Scientist: How does a small helical binder cover a patch of methionine and aromatic side chains while accommodating the charged residues around it? That is the problem posed by this site on a DUF2480 domain-containing protein from Chlorobiales.

The target sequence is MDNKALIEFDIQDFLWNGILKESVFREKLEAHDWSQYDNRKVIIKGCGSTPIPTWAYMVVTAYLVQHAEKVMYGEACAAVPIFKRTKTAATETNAPA

The starting minibinder is SRELRRERRAMRRAIANRPKSLRPRVRALRRLADLERRAERSPDPEAILRNGLILARYFVNPESPPSREEAERALEEQDRLLSQ

Modelled complex:
């Protein structure tokens, strides 16, 4: 049974009092436990009362691709794929000289 | 601005010489994010997001990235949108 649920990463959860403040955003991302996404399928969401700029999506993507099996943007039924770890993933990250 | 132009040229070089492994690909994406943050005043945020996703996929997607030509066009369109 390798059917793992899709994890939603909601950027709105990393705001400061509903405001995207870069320093607070970076601190929260650095403190976040990214290992929970190891080998998981993750969709990045940003819909909410605060508009989320593209650079915030890119920063989150940069963290997630180091851990997740798959990273997507949007909603589950219409997700836009960004990244999928290769089926021989160990080979690419551990390639000898 | 001059700083943005210098960073844009560096990004063009990164697109022309796409990094071969995950770590430098992540670094290229972080540089792109920094460029986008400084140029956030976009009149067309949907186009900025669309082009940003093309560039993100180009750098980090190992199996089916956009072509280098697509990434170059996306960066040129971003530059146009962000320079007024």
């Amino acid at each position: 049974m390798d059917n793992k649920a899709l994890i939603e990463f909601d950027i709105q959860d990393f705001l400061w009092n509903g405001i995207l403040k870069e320093s607070v955003f970076r601190e929260k991302l650095e403190a976040h436990d990214w290992s929970q996404y190891d080998n998981r399928k993750v969709i990045i969401k940003g819909c909410g009362s605060t508009p989320i700029p593209t650079w915030a999506y890119m920063v989150v993507t940069a963290y997630l691709v180091q851990h997740a099996e798959k990273v997507m943007y949007g909603e589950a039924c219409a997700a836009v794929p960004i990244f999928k770890r290769t089926k021989t993933a160990a080979t690419e990250t551990n390639a000898p000289a | 601005s001059r700083e943005l132009r210098r960073e844009r040229r560096a990004m063009r070089r990164a697109i022309a010489n796409r990094p071969k492994s995950l770590r430098p690909r992540v670094r290229a994406l972080r540089r792109l994010a920094d460029l986008e943050r400084r140029a956030e005043r976009s009149p067309d945020p949907e186009a900025i997001l669309r082009n940003g996703l093309i560039l993100a996929r180009y750098f980090v997607n190992p199996e089916s990235p956009p072509s280098r030509e697509e990434a170059e066009r996306a960066l040129e369109e971003q530059d146009r949108l962000l320079s007024q």

Colleague: The structures and rankings here are all computed, and no experiment supports them. The binder's second helix lies against target residues W55, M58 and A62. Its third helix and the following loop reach target Y57, Y73 and a strand containing I82 and F83. Each candidate carries substitutions in the binder and is compared with the incumbent, the best design so far.

Scientist: What happens with E36K, in helix 2?

Colleague: It ranks far lower. The original glutamate rests against the target's W55 and M58, whereas the lysine version cannot be placed reliably. A positive charge may be unwelcome beside those hydrophobic side chains, though there is no dependable structure to show it.

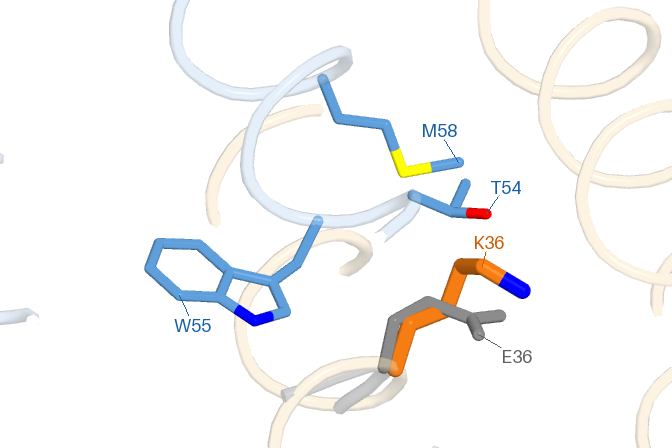
E36K near target T54, W55 and M58, with the old side chain in gray, the new in orange and target residues in blue. Throughout, dashed lines are the polar contacts of just the one model drawn; a bond that most other predictions lack is treated as absent in the text.

Scientist: And L29F+L49V+G52Q?

Colleague: Computed binding goes down. In the incumbent, L29 meets target M58, T61 and A62, L49 meets target T54, Y57 and Y73, and G52 just grazes target T54 and M58. The candidate has no trustworthy binding arrangement, and the three substitutions cannot be separated here.

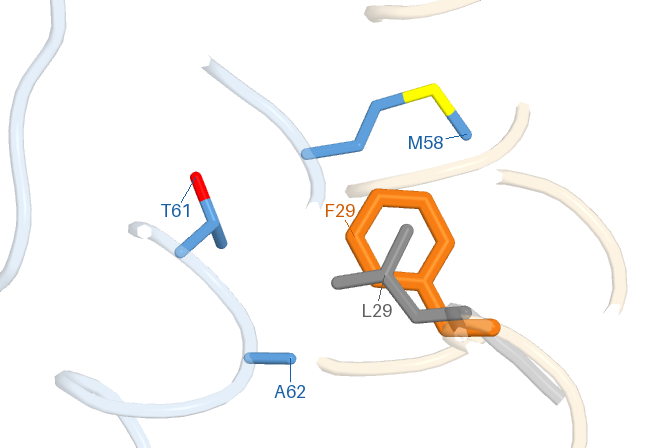
L29F beside target M58, T61 and A62.

Scientist: What does L29F do alone?

Colleague: It ranks much lower, again without a reliable placement. Leucine sits among the target's M58, T61 and A62, and phenylalanine is just as hydrophobic, so I suspect the rigid ring is the wrong shape for that space.

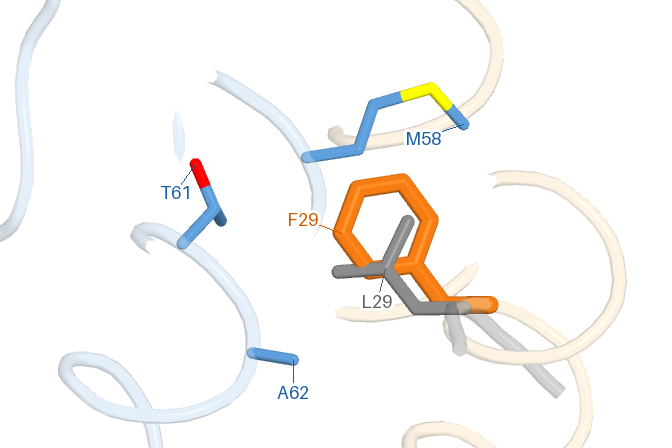
L29F with target M58, T61 and A62 around it.

Scientist: How about E36Q+R37Y+G52A?

Colleague: This ranks higher and becomes the incumbent. Q36 touches target T54 and W55, where glutamate touched W55 and M58. Y37 gives up arginine's salt bridge to target E22 but still lies against E22 and W55. A52 adds a methyl group against target M58. Elsewhere, binder I48 gains target T54, binder L49 leaves it, and binder A33 leaves target M58. Less charge and a closer hydrophobic fit may help, but the credit belongs to the set.

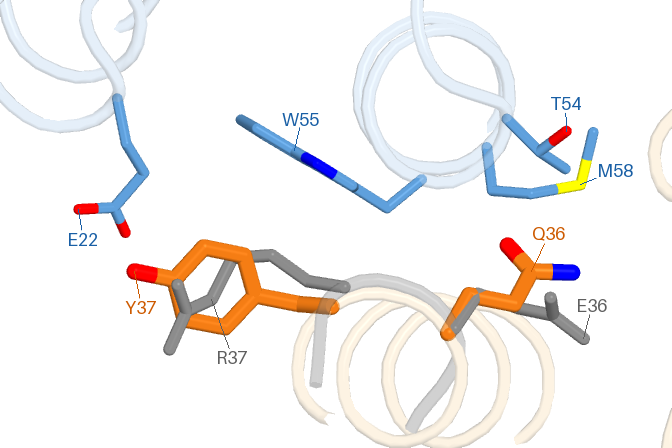
R37Y and E36Q near target E22, T54, W55 and M58.

Scientist: What about V26Y, also in helix 2?

Colleague: Computed binding falls steeply. Valine touches the target's Q66, while tyrosine leaves the complex too uncertain to interpret. The larger side chain probably lacks room.

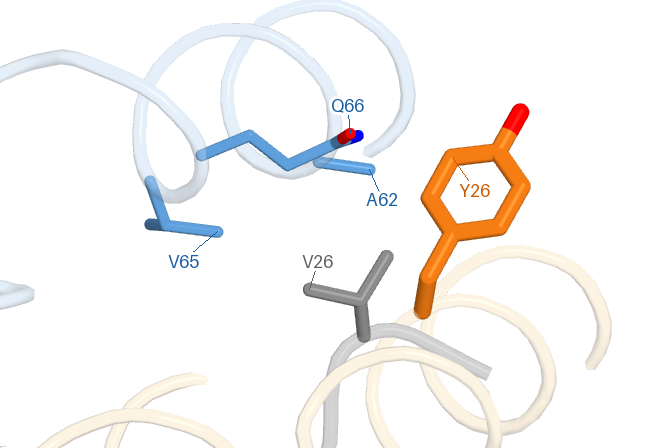
V26Y beside target A62, V65 and Q66.

Scientist: And I48V, in helix 3?

Colleague: It ranks far higher and takes over as incumbent. Both side chains touch the target's T54, so the contacts don't explain the gain. Being one carbon smaller might let the helix settle more comfortably.

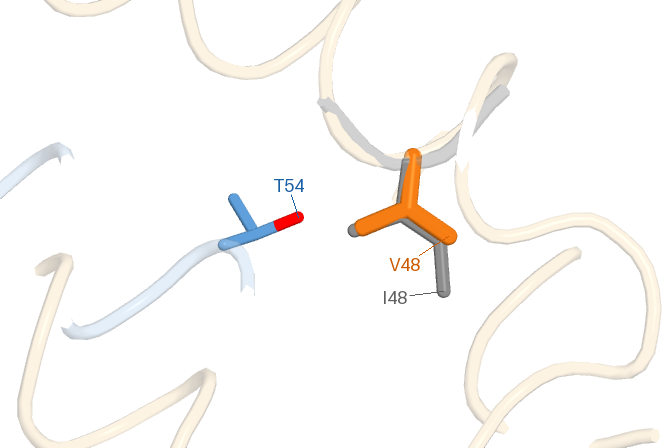
I48V next to target T54.

Scientist: What does D34E do in helix 2?

Colleague: Computed binding goes up, and the substitution is kept. Aspartate has no lasting contact with the target, but glutamate forms a salt bridge with target R26. The extra methylene seems to bring the same negative charge within reach.

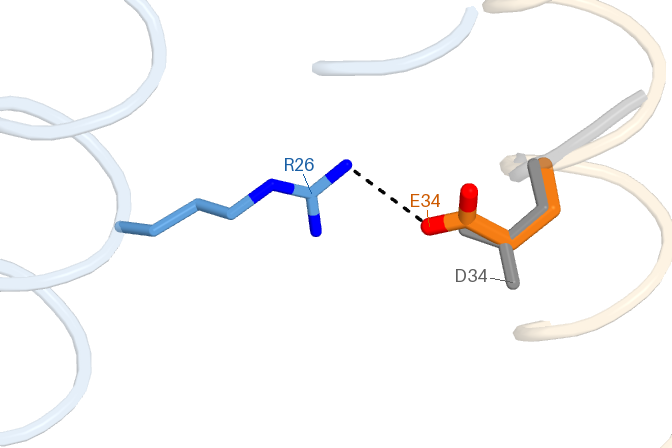
D34E and target R26.

Scientist: And A14L, over in helix 1?

Colleague: The ranking is essentially unchanged, so the incumbent stays. Neither alanine nor leucine makes steady contact with the target, which presumably leaves the added hydrophobic surface nothing to work on.

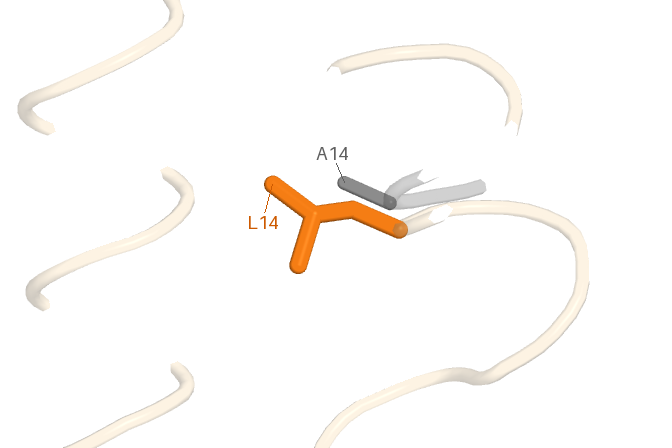
A14L, with no target residue close enough to be drawn.

Scientist: How does L22V+V60W+P62W fare?

Colleague: Far lower in rank. In the incumbent, L22 only brushes target V65, Q66 and R85. V60 lies against target V65 and F83, and the loop's P62 against target F83, K84 and T86. No convincing complex emerges for the candidate. The tryptophans could crowd this end of the site, but no substitution is isolated.

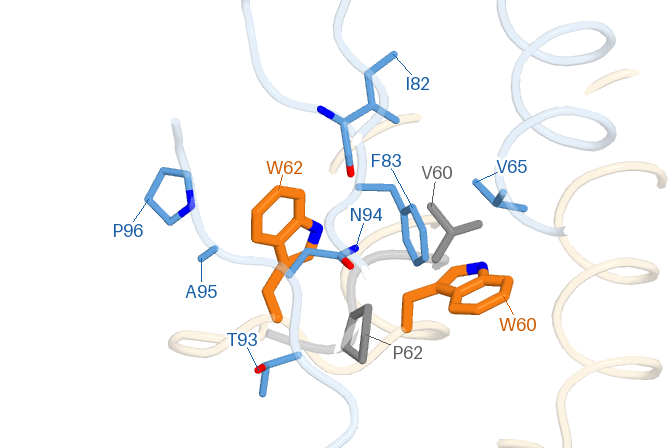
P62W and V60W with target V65, I82, F83 and T93 through P96.

Scientist: What about A56Q, in helix 3?

Colleague: Computed binding drops sharply. Glutamine keeps alanine's contact with target M58 and adds a hydrogen bond to target T61. Some helix 2 contacts appear too, but binder A52 loses target M58, binder L49 loses target Y57, and binder Q36 loses the hydrogen bond it makes to target W55's backbone in the incumbent. The longer side chain appears to unsettle its neighbours at a cost the new bond cannot repay.

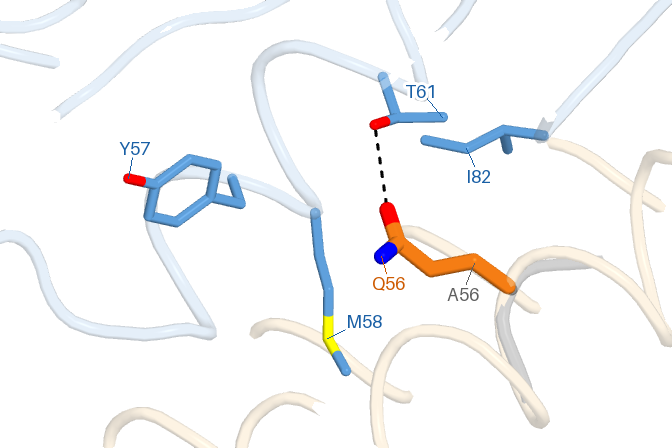
A56Q among target Y57, M58, T61 and I82.

Scientist: And its neighbour, with R57E?

Colleague: That ranks far lower. Arginine lies against the target's I82, and glutamate makes no steady contact. Binder L53 and N61 also lose I82, including N61's hydrogen bond to its backbone. Arginine's long side chain may help hold this part of the binder against the strand.

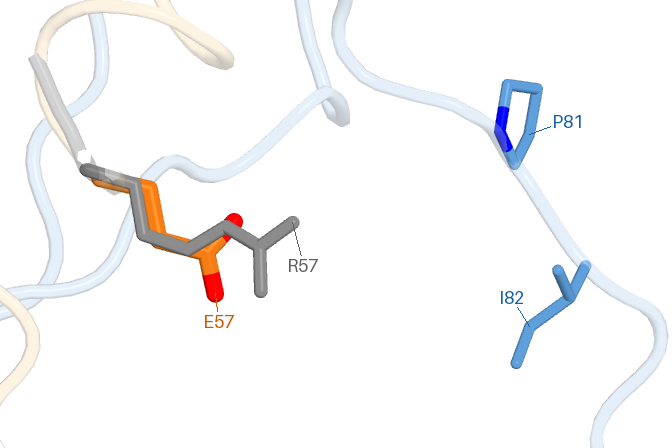
R57E near target P81 and I82.

Scientist: What if it is R57M instead?

Colleague: Computed binding goes down, though less steeply. Methionine retains the contact with target I82, while binder A56 loses target M58 and binder N61 loses target F83. I infer that a long nonpolar chain does part of arginine's job, with the charged tip or extra reach supplying the rest.

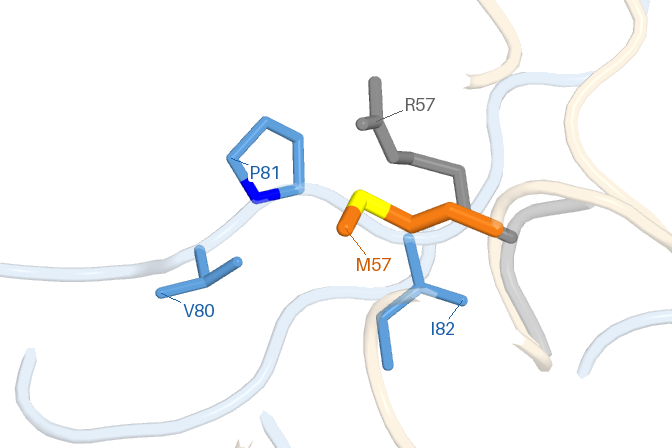
R57M near target V80, P81 and I82.

Scientist: How about L29E+R30L+P62Y?

Colleague: It ranks much lower. The incumbent's L29 meets target M58, T61 and A62, its R30 also touches A62, and its P62 meets target F83, K84 and T86. The candidate's position on the target is unresolved. Burying a charge at 29 is a plausible penalty, but either other substitution could contribute.

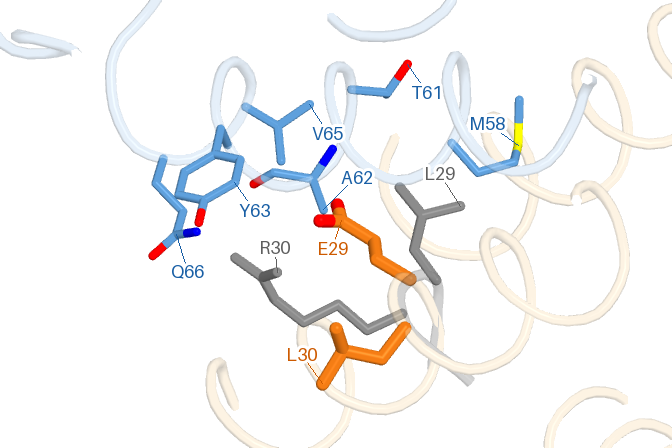
L29E and R30L, overlaid on the earlier design's pose, near target M58, T61, A62, Y63, V65 and Q66.

Scientist: And Q36F+Y37F+V48N?

Colleague: This one ranks lower. The phenylalanines keep their predecessors' side-chain neighbours but cannot make the incumbent's hydrogen bonds, from Q36 to target W55's backbone and from Y37 to target E22. N48 hydrogen-bonds to target T54 in place of valine's nonpolar contact. Binder A33 shifts from target W55 to M58, binder A56 loses M58, and binder N61 loses target F83. The missing polar groups may matter, though their effect is entangled with V48N.

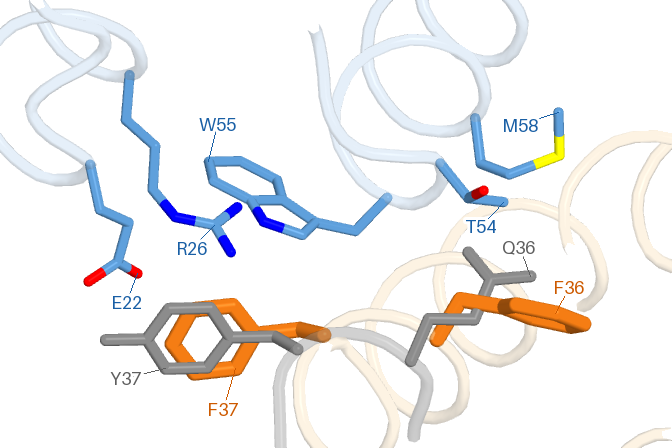
Q36F and Y37F near target E22, R26, T54, W55 and M58.

Scientist: What does E63V do in the loop?

Colleague: Computed binding holds about level, and E63 stays. Either side chain touches the target's K84, so the negative charge seems to contribute little there.

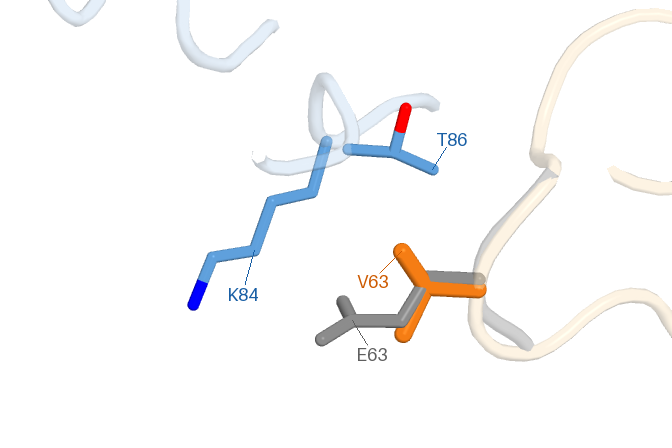
E63V beside target K84 and T86.

Scientist: And E34W?

Colleague: Its rank falls a long way. The salt bridge to target R26 disappears, and tryptophan finds no steady partner. Binder A33 gains target M58, but binder A56 loses it, binder N61 loses target F83, and binder Q36 loses its hydrogen bond to target W55. Together with the aspartate result, this suggests the position needs both negative charge and reach.

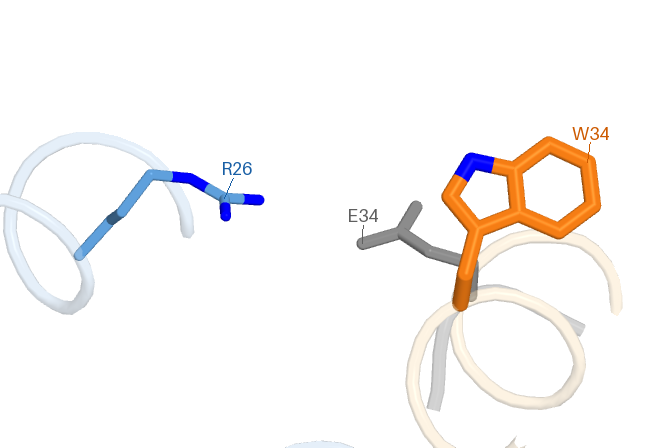
E34W and target R26.

Scientist: What happens with L29I+Y37M+L49Y?

Colleague: Computed binding goes far down, with no credible placement. This alters L29 against target M58, T61 and A62, Y37 with its hydrogen bond to target E22, and L49 against target Y57 and Y73. All the replacements are largely hydrophobic, so shape or the missing hydroxyl at 37 may be responsible.

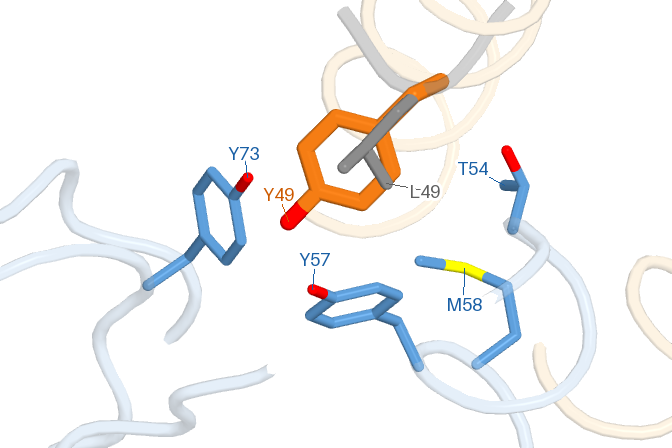
L49Y among target T54, Y57, M58 and Y73.

Scientist: How about V60A, in helix 3?

Colleague: It ranks far lower. Valine spans the target's V65 and F83, while alanine reaches only F83. Helix 2 rearranges as well: binder L29 trades target M58 for V65, binder A33 trades target W55 for M58 and V59, and binder Q36 loses its backbone hydrogen bond. The smaller side chain probably leaves a gap that the binder shifts to fill.

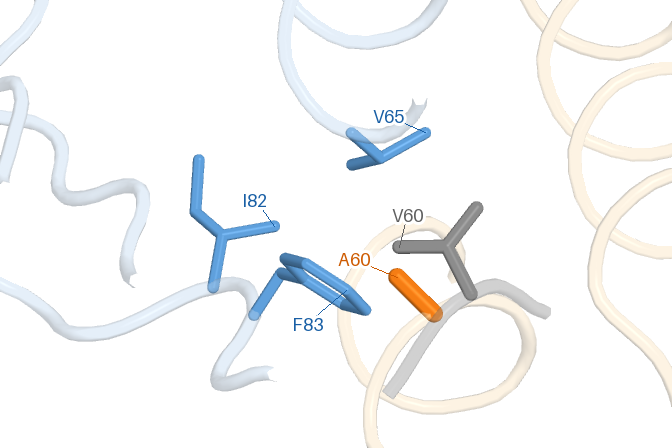
V60A near target V65, I82 and F83.

Scientist: And A33P, in helix 2?

Colleague: Computed binding declines sharply. Proline keeps alanine's contact with target W55 and adds M58 and V59, and binder L22 gains target F83. However, binder L29 and A56 lose target M58, and binder L49 loses target Y57. Proline lacks the backbone NH that a helix needs, so distortion is a likely cause.

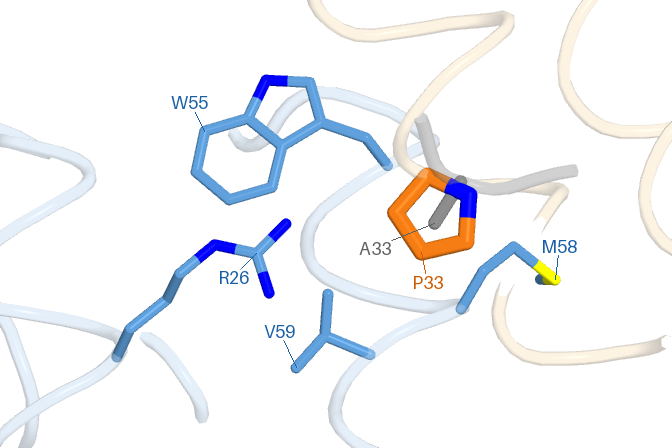
A33P near target R26, W55, M58 and V59.

Scientist: Which design comes out best overall?

Colleague: The one carrying D34E+E36Q+R37Y+I48V+G52A. It ranks far higher than the start, and its interface is confidently predicted.

Its sequence is SRELRRERRAMRRAIANRPKSLRPRVRALRRLAELQYRAERSPDPEAVLRNALILARYFVNPESPPSREEAERALEEQDRLLSQ

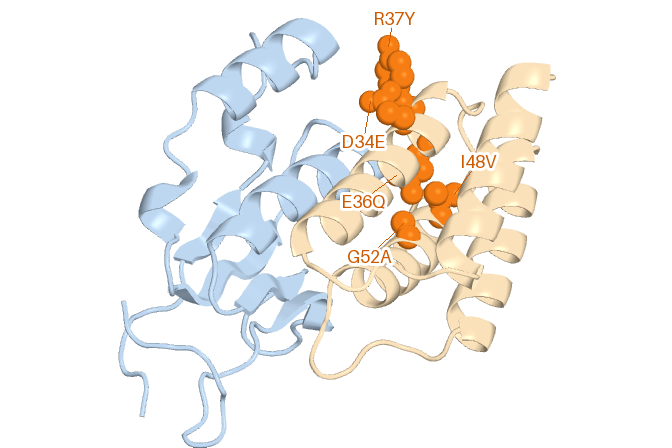
The final complex, with the target in pale blue, the binder in pale orange and side chains that differ from the start as orange spheres.

Scientist: So what does this target want from a binder?

Colleague: The predictions favor a closely fitted hydrophobic centre. Around target W55 and M58, that means binder L29 and L32 with small alanines at 33, 52 and 56. Binder valines suit position 26 against target Q66, 48 against target T54, and 60 between target V65 and F83. Binder L49 and L53 cover target Y57, Y73 and I82, although neither is tested alone.

Around that centre, the predictions favor binder E34 reaching target R26, and binder R57 lying along target I82, whose backbone bonds to binder N61. The best design also has hydrogen bonds from binder Q36 to target W55's backbone and from binder Y37 to target E22, with binder P62 against the strand's end, though their individual worth is unresolved. Binder positions 14 and 63 tolerate the substitutions tried.

On the binder, the predictions argue against aromatic rings at 26, 29 or 34, charge reversal at 36 or 57, glutamine at 56, shrinking 60, and proline at 33. An added contact seems to help only when the surrounding fit survives.